# Designing a minibinder for 2-hydroxy-3-oxopropionate reductase

The target is 2-hydroxy-3-oxopropionate reductase from Thoracicalcarea.

Target sequence: MFDTDGARMSALADRVAVADSSRQVAQKADVVITCLPKPEHVEQSYAGPDGLLAGFRPGTVWIDHSTTDYQATMRYHKELKDKQVEMVEAPITGGLSALKTGTMVTYLGGDKAVVELVSPILSASYTNLVYLGPVGSALITKVVSNMLCMLNAIATAEAMMIAKKSGLDLHQFWNAIRAGCGNSFTWETSAPSLLRGDYDPTFTIDLHCKDLDLGYQIAKQHKVPIPLHGLVQQISNQAMYQYGAEAACYSGQRLYEESCGELLRSPGFENWSYENRIIDGSVVPQHRDIQTDGE

Starting binder: SMFEGLSEFEKYRKVARRFNPDGKLPVVFTALPRPDSELSEESLSILENLADTIDRVNAELSPEEHVTLVLVPEKEPN

Folding the sequences together gives this model.
């Protein structure tokens, strides 16, 4: 595994220059793209004497793929307008497999003409570019999308535990709900991970807790009551403190197993994977390699 | 989508020159290395896709006009 990652970096060595200062490259760049895991990393890259703000020249475009702080982003935008620098917020959604296959969706916020200008470079990595309006629009949408994902993951654990304690077959139960109004993308994709016991290790719970914090801050600013979010945020924080920041993103589901004394498992999901398809504008997971008895 | 005769990045390059006609068209990517000094899978995949696109664009340009891809590794805040 490390040899594979090292080979990928080695293959890039002659194709990518490396620099130590965001300021110096921002002074020369036409387009700056950032993809950082937390708001403090974005602030560190942006601010200060070696930061992007200090280096940006008029006519530069900053594209930020990070899921970051809304209020800070609005401040960056205002400061950048004074320097005639354009900002495009471009948070991405979907799993790592979608990113590698180019089926990932990015939400776009910024001046519409500027977004159109940089769309060709964004199309190198993304199949679906969704323009949502001025700066702030895409980040709000991404944070709320992650909120719904996390709410549905916890609801999945509750539903599966009811079924387990009631003596239902969990594989059949999963399929039955997929056919009805209780379905969601997260029902479809988090339940197989739960049923094989890995709780979706694609992302860390630390990163999802960060997104829940971002959602809380946006709701507070706009005075929107979010009691369901609050419960899920506390469950997710508890899982993070109990299992560690590097635990799988849906490890909150494990707390239900421990409190109820039952594991939520079903055979046949050991090799499960999925590929996303866009059908009538919706992301629809296409499941693969689910094994049934007698196969 | 389908752009006859021009790559998507080549169209971007032509438009971006109107904002900085005297500069090269460097694309700067910043990412936070993991604790073992490796990029996340997300950042590495984005960087690979950018590099492939820039190579395709540069193949159609004279060496003096090549677009430079630059990585700036960020540090963890303390």
């Amino acid at each position: 595994m490390f040899d594979t990652d090292g080979a990928r970096m080695s293959a890039l060595a002659d194709r990518v220059a490396v620099a130590d200062s965001s300021r110096q490259v921002a002074q020369k760049a036409d387009v700056v793209i950032t993809c950082l895991p937390k708001p403090e990393h974005v602030e560190q890259s942006y601010a200060g004497p070696d930061g992007l703000l200090a280096g940006f020249r008029p006519g530069t475009v900053w594209i930020d793929h990070s899921t970051t702080d809304y209020q800070a982003t609005m401040r960056y935008h205002k400061e950048l307008k004074d320097k005639q620098v354009e900002m495009v917020e471009a948070p991405i959604t979907g799993g790592l497999s979608a990113l590698k296959t180019g089926t990932m969706v990015t939400y776009l916020g910024g001046d519409k003409a500027v977004v159109e200008l940089v769309s060709p470079i964004l199309s190198a990595s993304y199949t679906n570019l969704v323009y949502l309006g001025p700066v702030g629009s895409a980040l709000i949408t991404k944070v709320v999308s992650n909120m719904l994902c996390m709410l549905n993951a916890i609801a999945t654990a509750e539903a599966m535990m009811i079924a387990k304690k009631s003596g239902l077959d969990l594989h059949q139960f999963w399929n039955a709900i997929r056919a009805g109004c209780g379905n969601s993308f997260t029902w479809e994709t988090s339940a197989p991970s739960l049923l094989r016991g890995d709780y979706d290790p694609t992302f860390t719970i630390d990163l999802h807790c960060k997104d829940l914090d971002l959602g809380y801050q946006i709701a507070k600013q706009h005075k929107v009551p979010i009691p369901l979010h609050g419960l899920v945020q506390q469950i997710s924080n508890q899982a993070m403190y109990q299992y560690g920041a590097e635990a799988a993103c849906y490890s909150g589901q494990r707390l239900y197993e421990e409190s109820c004394g039952e594991l939520l498992r079903s055979p046949g999901f050991e090799n499960w994977s999925y590929e996303n398809r866009i059908i009538d504008g919706s992301v629809v997971p296409q499941h693969r390699d689910i094994q049934t008895d007698g196969e | 989508s389908m752009f006859e005769g021009l790559s998507e990045f080549e169209k971007y390059r032509k438009v971006a020159r109107r904002f900085n006609p005297d500069g090269k068209l460097p694309v700067v990517f910043t990412a936070l290395p993991r604790p073992d000094s490796e990029l996340s899978e997300e950042s590495l995949s984005i960087l690979e896709n950018l590099a492939d696109t820039i190579d395709r664009v540069n193949a159609e340009l004279s060496p003096e006009e090549h677009v430079t891809l630059v990585l700036v590794p960020e540090k963890e805040p303390n």

All structures and binding changes here are computational predictions, not measurements.

## Step 1: p.Tyr12Phe

Binder Tyr12, in the first helix, only grazes target Pro120. Does removing its hydroxyl matter?

Predicted binding is about the same, so the starting binder remains the reference, the design to beat. Phe12 makes no lasting target contact, and the hydroxyl seems to contribute little in this design.

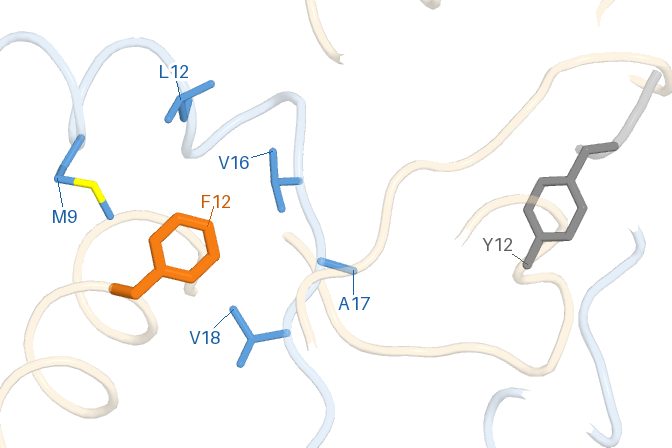
The p.Tyr12Phe site, with the old binder overlaid on the new pose: old side chain gray, new one orange, and target Met9, Leu12 and Val16 blue. The close-ups each come from a single predicted structure, whose polar contacts are dashed; only those that persist from model to model count as bonds in the text.

## Step 2: p.Ile46Ser

Ile46, in the binder's second helix, rests against target Cys35. What happens with a small, polar serine there?

The variant comes out behind in the prediction and is set aside. The model cannot place it reliably, perhaps because a nonpolar support for the helix is gone.

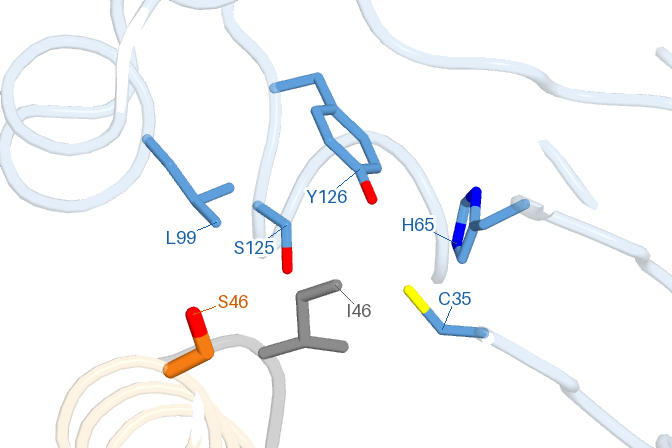
The p.Ile46Ser variant overlaid on the earlier pose, near target Cys35, His65 and Leu99.

## Step 3: p.Ala51Gln

Further along that helix, the backbone of binder Ala51 hydrogen-bonds to target Arg15. How does the longer glutamine fare?

Computed binding goes down, so alanine stays. No dependable pose emerges, leaving crowding as only a possible explanation.

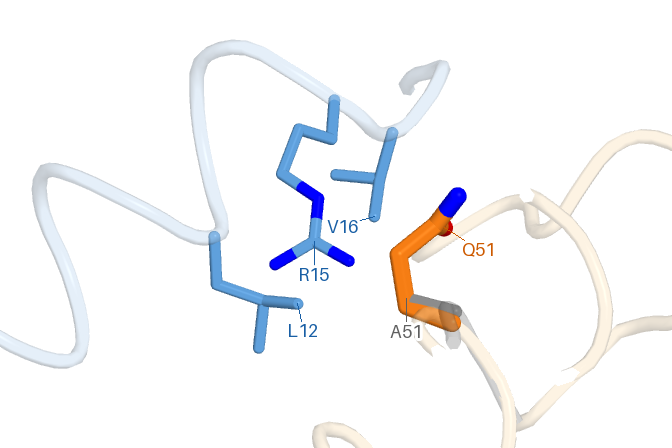
The p.Ala51Gln site with target Leu12, Arg15 and Val16.

## Step 4: p.Asp55Leu

Binder Asp55, also in the second helix, forms a salt bridge with target Arg15. What does an uncharged leucine do here?

This variant is expected to be a weaker binder and is dropped. Its placement is uncertain, but leucine cannot pair with arginine's positive charge, which probably contributes.

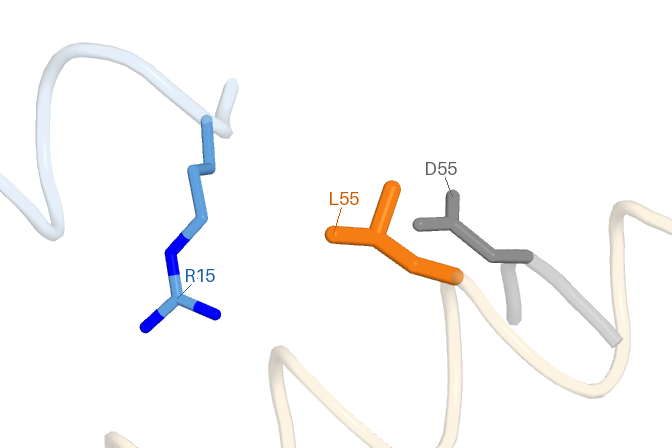
The p.Asp55Leu site beside target Arg15.

## Step 5: p.Leu44Lys

Leu44, in the same binder helix, lies against target Arg8 and Met9. How does a positively charged lysine compare?

Predicted binding is weaker, and the reference is unchanged. The model finds no convincing arrangement; repulsion from Arg8 or poorer nonpolar packing could be responsible.

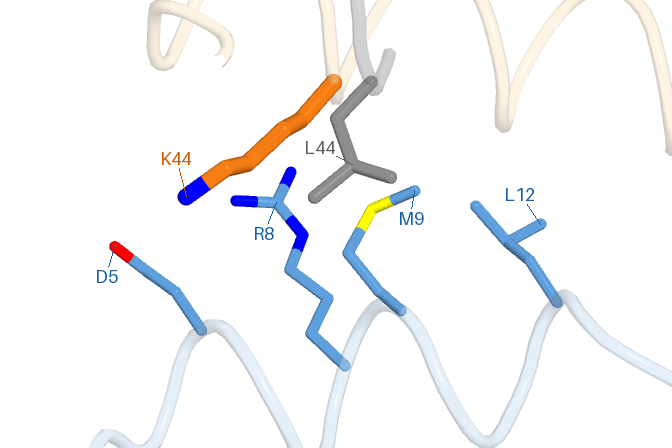
The p.Leu44Lys site with target Asp5, Arg8, Met9 and Leu12.

## Step 6: p.Val28Ile, p.Asp36Gly and p.Ser37Gly

Val28, in the binder's first strand, touches target Val25, Ala29 and Val32 and pairs its backbone with Val31 and Ile33. Binder loop residues Asp36 and Ser37 have no stable target contacts. What follows from enlarging the valine and making both loop residues glycine?

The result is a large predicted gain, and this design becomes the reference. Ile28 touches target Ala29, while the glycines stay unengaged. Elsewhere, binder Tyr12 and Asn49 gain hydrogen bonds to the target's Pro120 backbone and Ser125, respectively. Extra nonpolar bulk or a more flexible loop may improve the fit, but no replacement can be credited alone.

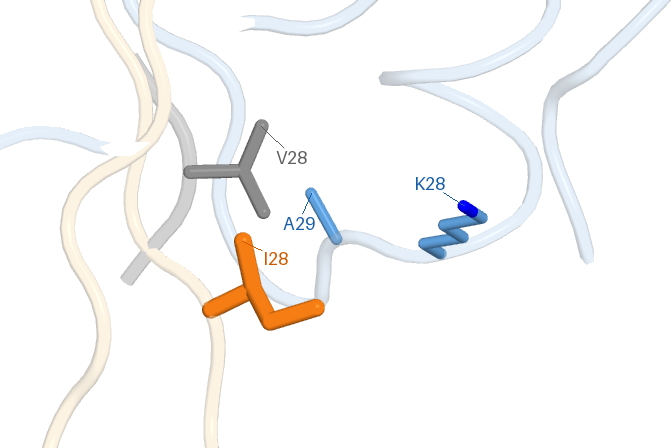
The p.Val28Ile site near target Lys28 and Ala29, with the old binder overlaid on the new pose.

## Step 7: p.Glu42Ile

In the reference, Glu42 of the binder's second helix sits against target Ile92, Leu96 and Leu99. What is the effect of isoleucine?

Computed binding goes up, and the replacement is carried forward. Ile42 contacts target Leu96, Leu99 and Phe203. This greasy patch probably suits a hydrocarbon better than a carboxylate, which is costly to remove from water.

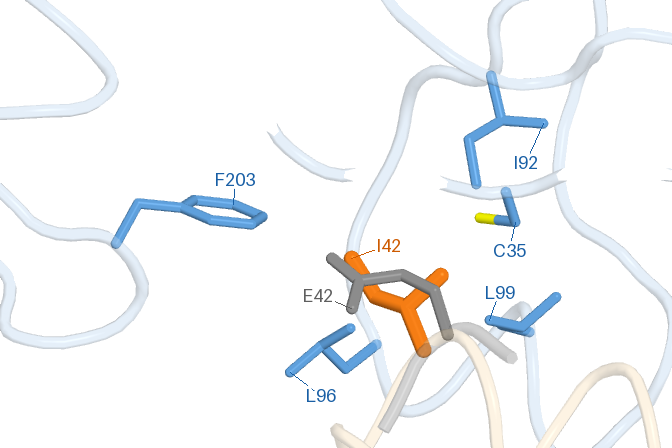
The p.Glu42Ile site with target Ile92, Leu96, Leu99 and Phe203.

## Step 8: p.Asn49Met

Binder Asn49, in the second helix, hydrogen-bonds to target Ser125 and the backbone of Leu99. How does methionine perform in its place?

It comes out far behind in the prediction, so asparagine stays. Met49 touches target Leu99, Ser125 and Tyr126, but this packing apparently cannot make up for the amide's hydrogen bonds. Binder Met2 and Tyr12 also lose hydrogen bonds, which may add to the cost.

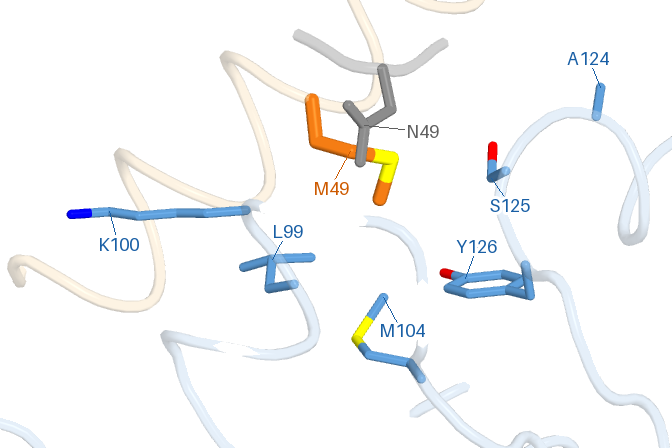
The p.Asn49Met site with target Leu99, Ser125 and Tyr126.

## Step 9: p.Glu76Val

Glu76, in the binder's C-terminal loop, hydrogen-bonds to target His41. What changes with valine?

There is a predicted loss, and glutamate is kept. Val76 still touches His41 but cannot accept a side-chain hydrogen bond, suggesting that the polar interaction matters.

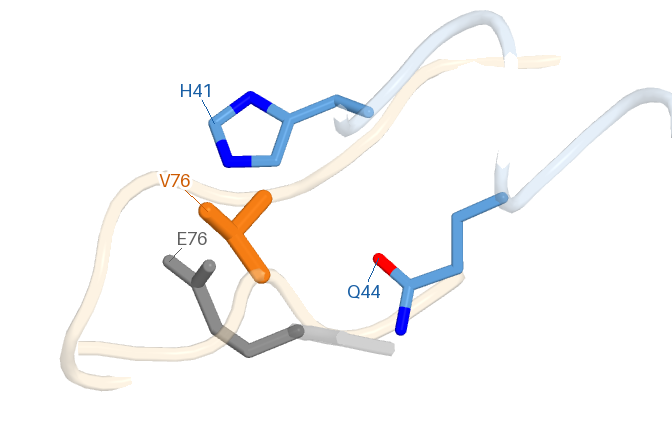
The p.Glu76Val site beside target His41 and Gln44.

## Step 10: p.Met2His

Near the binder's N-terminus, Met2 lies against target Glu116 and Leu117, and its backbone hydrogen-bonds to Glu116. Where does histidine leave the design?

Predicted binding is weaker, so Met2 remains. His2 merely brushes Glu116, and binder Ser1 loses its hydrogen bond to that residue. A flexible, nonpolar chain probably fits against Leu117 better than a polar ring.

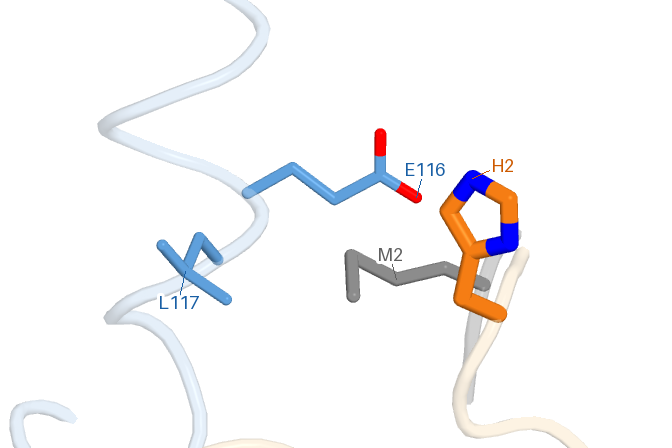
The p.Met2His site with target Glu116 and Leu117.

## Step 11: p.Ser1Tyr, p.Phe19His and p.Pro26Tyr

Binder Ser1 hydrogen-bonds to target Glu116. Phe19, in the binder's first helix, contacts target Asp30, Val31, Gly59, Val61 and Leu117. Pro26, in its first strand, touches target Ala29 and Asp30 and pairs with the Asp30 and Val31 backbone. How do these replacements fare together?

Computed binding goes down sharply, and none is kept. Tyr1 has no steady partner, His19 only skims target Arg57 through Gly59, and Tyr26 retains the backbone pairing while touching target Lys28. Losing phenylalanine's nonpolar packing is a plausible cause, though the effects cannot be separated.

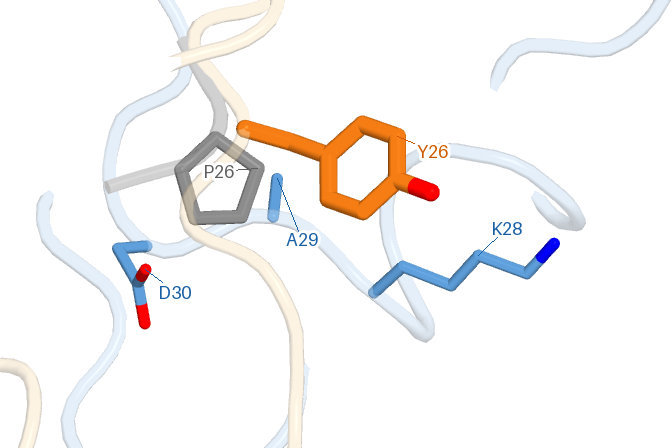
The p.Pro26Tyr site with target Lys28, Ala29 and Asp30.

## Step 12: p.Leu44Tyr

In the current reference, binder Leu44 leans on target Arg8. What does an aromatic ring do at this helix position?

The variant is expected to be a weaker binder, so leucine stays. Tyr44 touches target Asp5, Arg8, Met9 and Leu12 and hydrogen-bonds to the Asp5 backbone. These added contacts do not explain the result, although binder Glu41 loses a salt bridge to target Lys100. Together with the lysine variant, this suggests that a moderately sized aliphatic residue fits better.

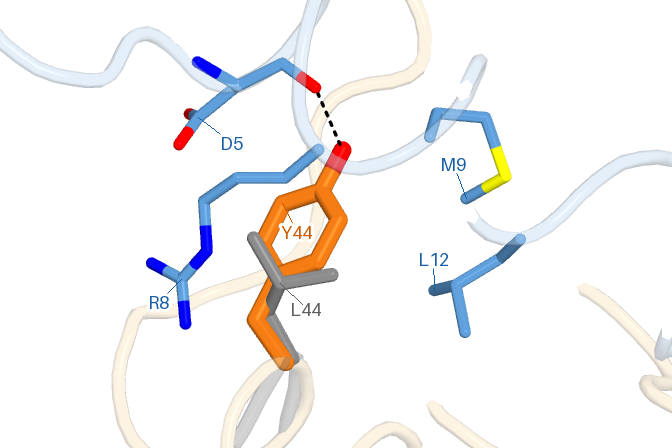
The p.Leu44Tyr site with target Asp5, Arg8, Met9 and Leu12.

## Step 13: p.Val27Tyr

Val27, in the binder's first strand, makes only glancing contact with target Val31 and Ile33. How does the larger tyrosine compare?

It comes out behind in the prediction, and the reference holds. Tyr27 reaches target Asp30, but binder Pro26 loses its backbone hydrogen bonds to Asp30 and Val31. The ring may disturb the strand pairing.

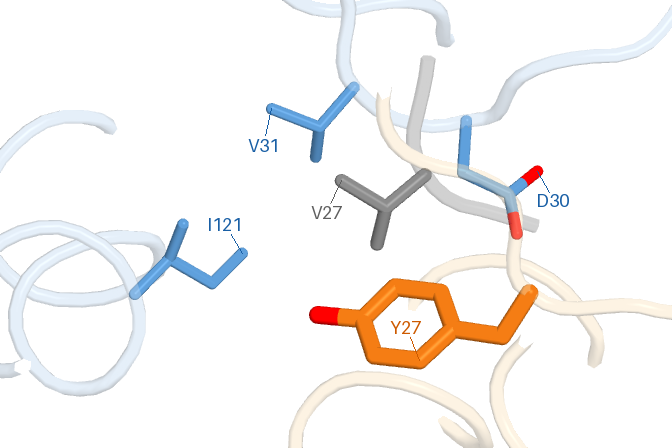
The p.Val27Tyr site near target Asp30, Val31 and Ile121, with the old binder overlaid on the new pose.

## Step 14: p.Pro26Asn

Binder Pro26 rests on target Ala29 and Asp30 and shares backbone hydrogen bonds with Asp30 and Val31. What happens with asparagine?

Predicted binding is stronger, and the replacement joins the reference. Asn26 keeps the pairing and adds hydrogen bonds to the target's Lys28 backbone and, through its own backbone, to Asp30. Unlike proline, asparagine offers a backbone NH and a side-chain amide, which likely suit this polar edge.

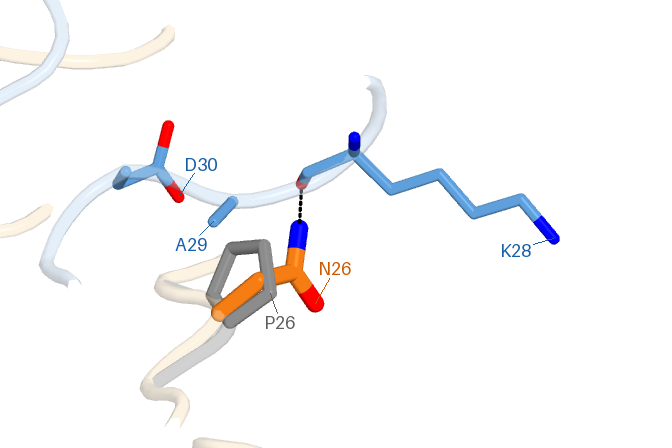
The p.Pro26Asn site with target Lys28, Ala29 and Asp30.

## The design with p.Pro26Asn, p.Val28Ile, p.Asp36Gly, p.Ser37Gly and p.Glu42Ile

The best design overall combines steps 6, 7 and 14, and its predicted binding is far stronger than the starting binder's.

Final binder: SMFEGLSEFEKYRKVARRFNPDGKLNVIFTALPRPGGELSEISLSILENLADTIDRVNAELSPEEHVTLVLVPEKEPN

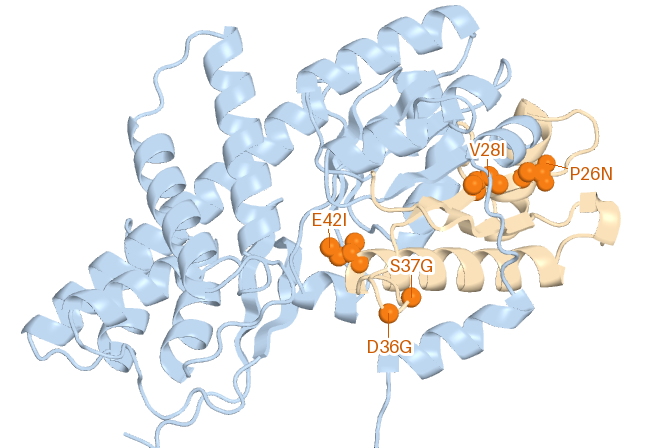
The whole final complex, with the target pale blue, the binder pale orange and side chains that differ from the start as orange spheres.

## What this target wants from a binder

The predictions favor backbone pairing: binder residues 26, 28 and 30 run along target Asp30 to Cys35, and binder Leu69 and Leu71 pair with target Ala17 and Ala19. A hydrogen-bond donor suits binder position 26.

Nonpolar side chains are favored at binder position 42, against target Leu99 and Phe203, and at binder positions 2, 44 and 46. Binder Phe19 and Ile28 fit this pattern, though neither is tested alone. Polar partners are preferred at binder Asn49, Asp55 and Glu76, facing target Ser125, Arg15 and His41, respectively.

The predictions argue against making those polar partners hydrophobic, adding bulk at binder positions 27, 44 or 51, or placing a positive charge beside target Arg8.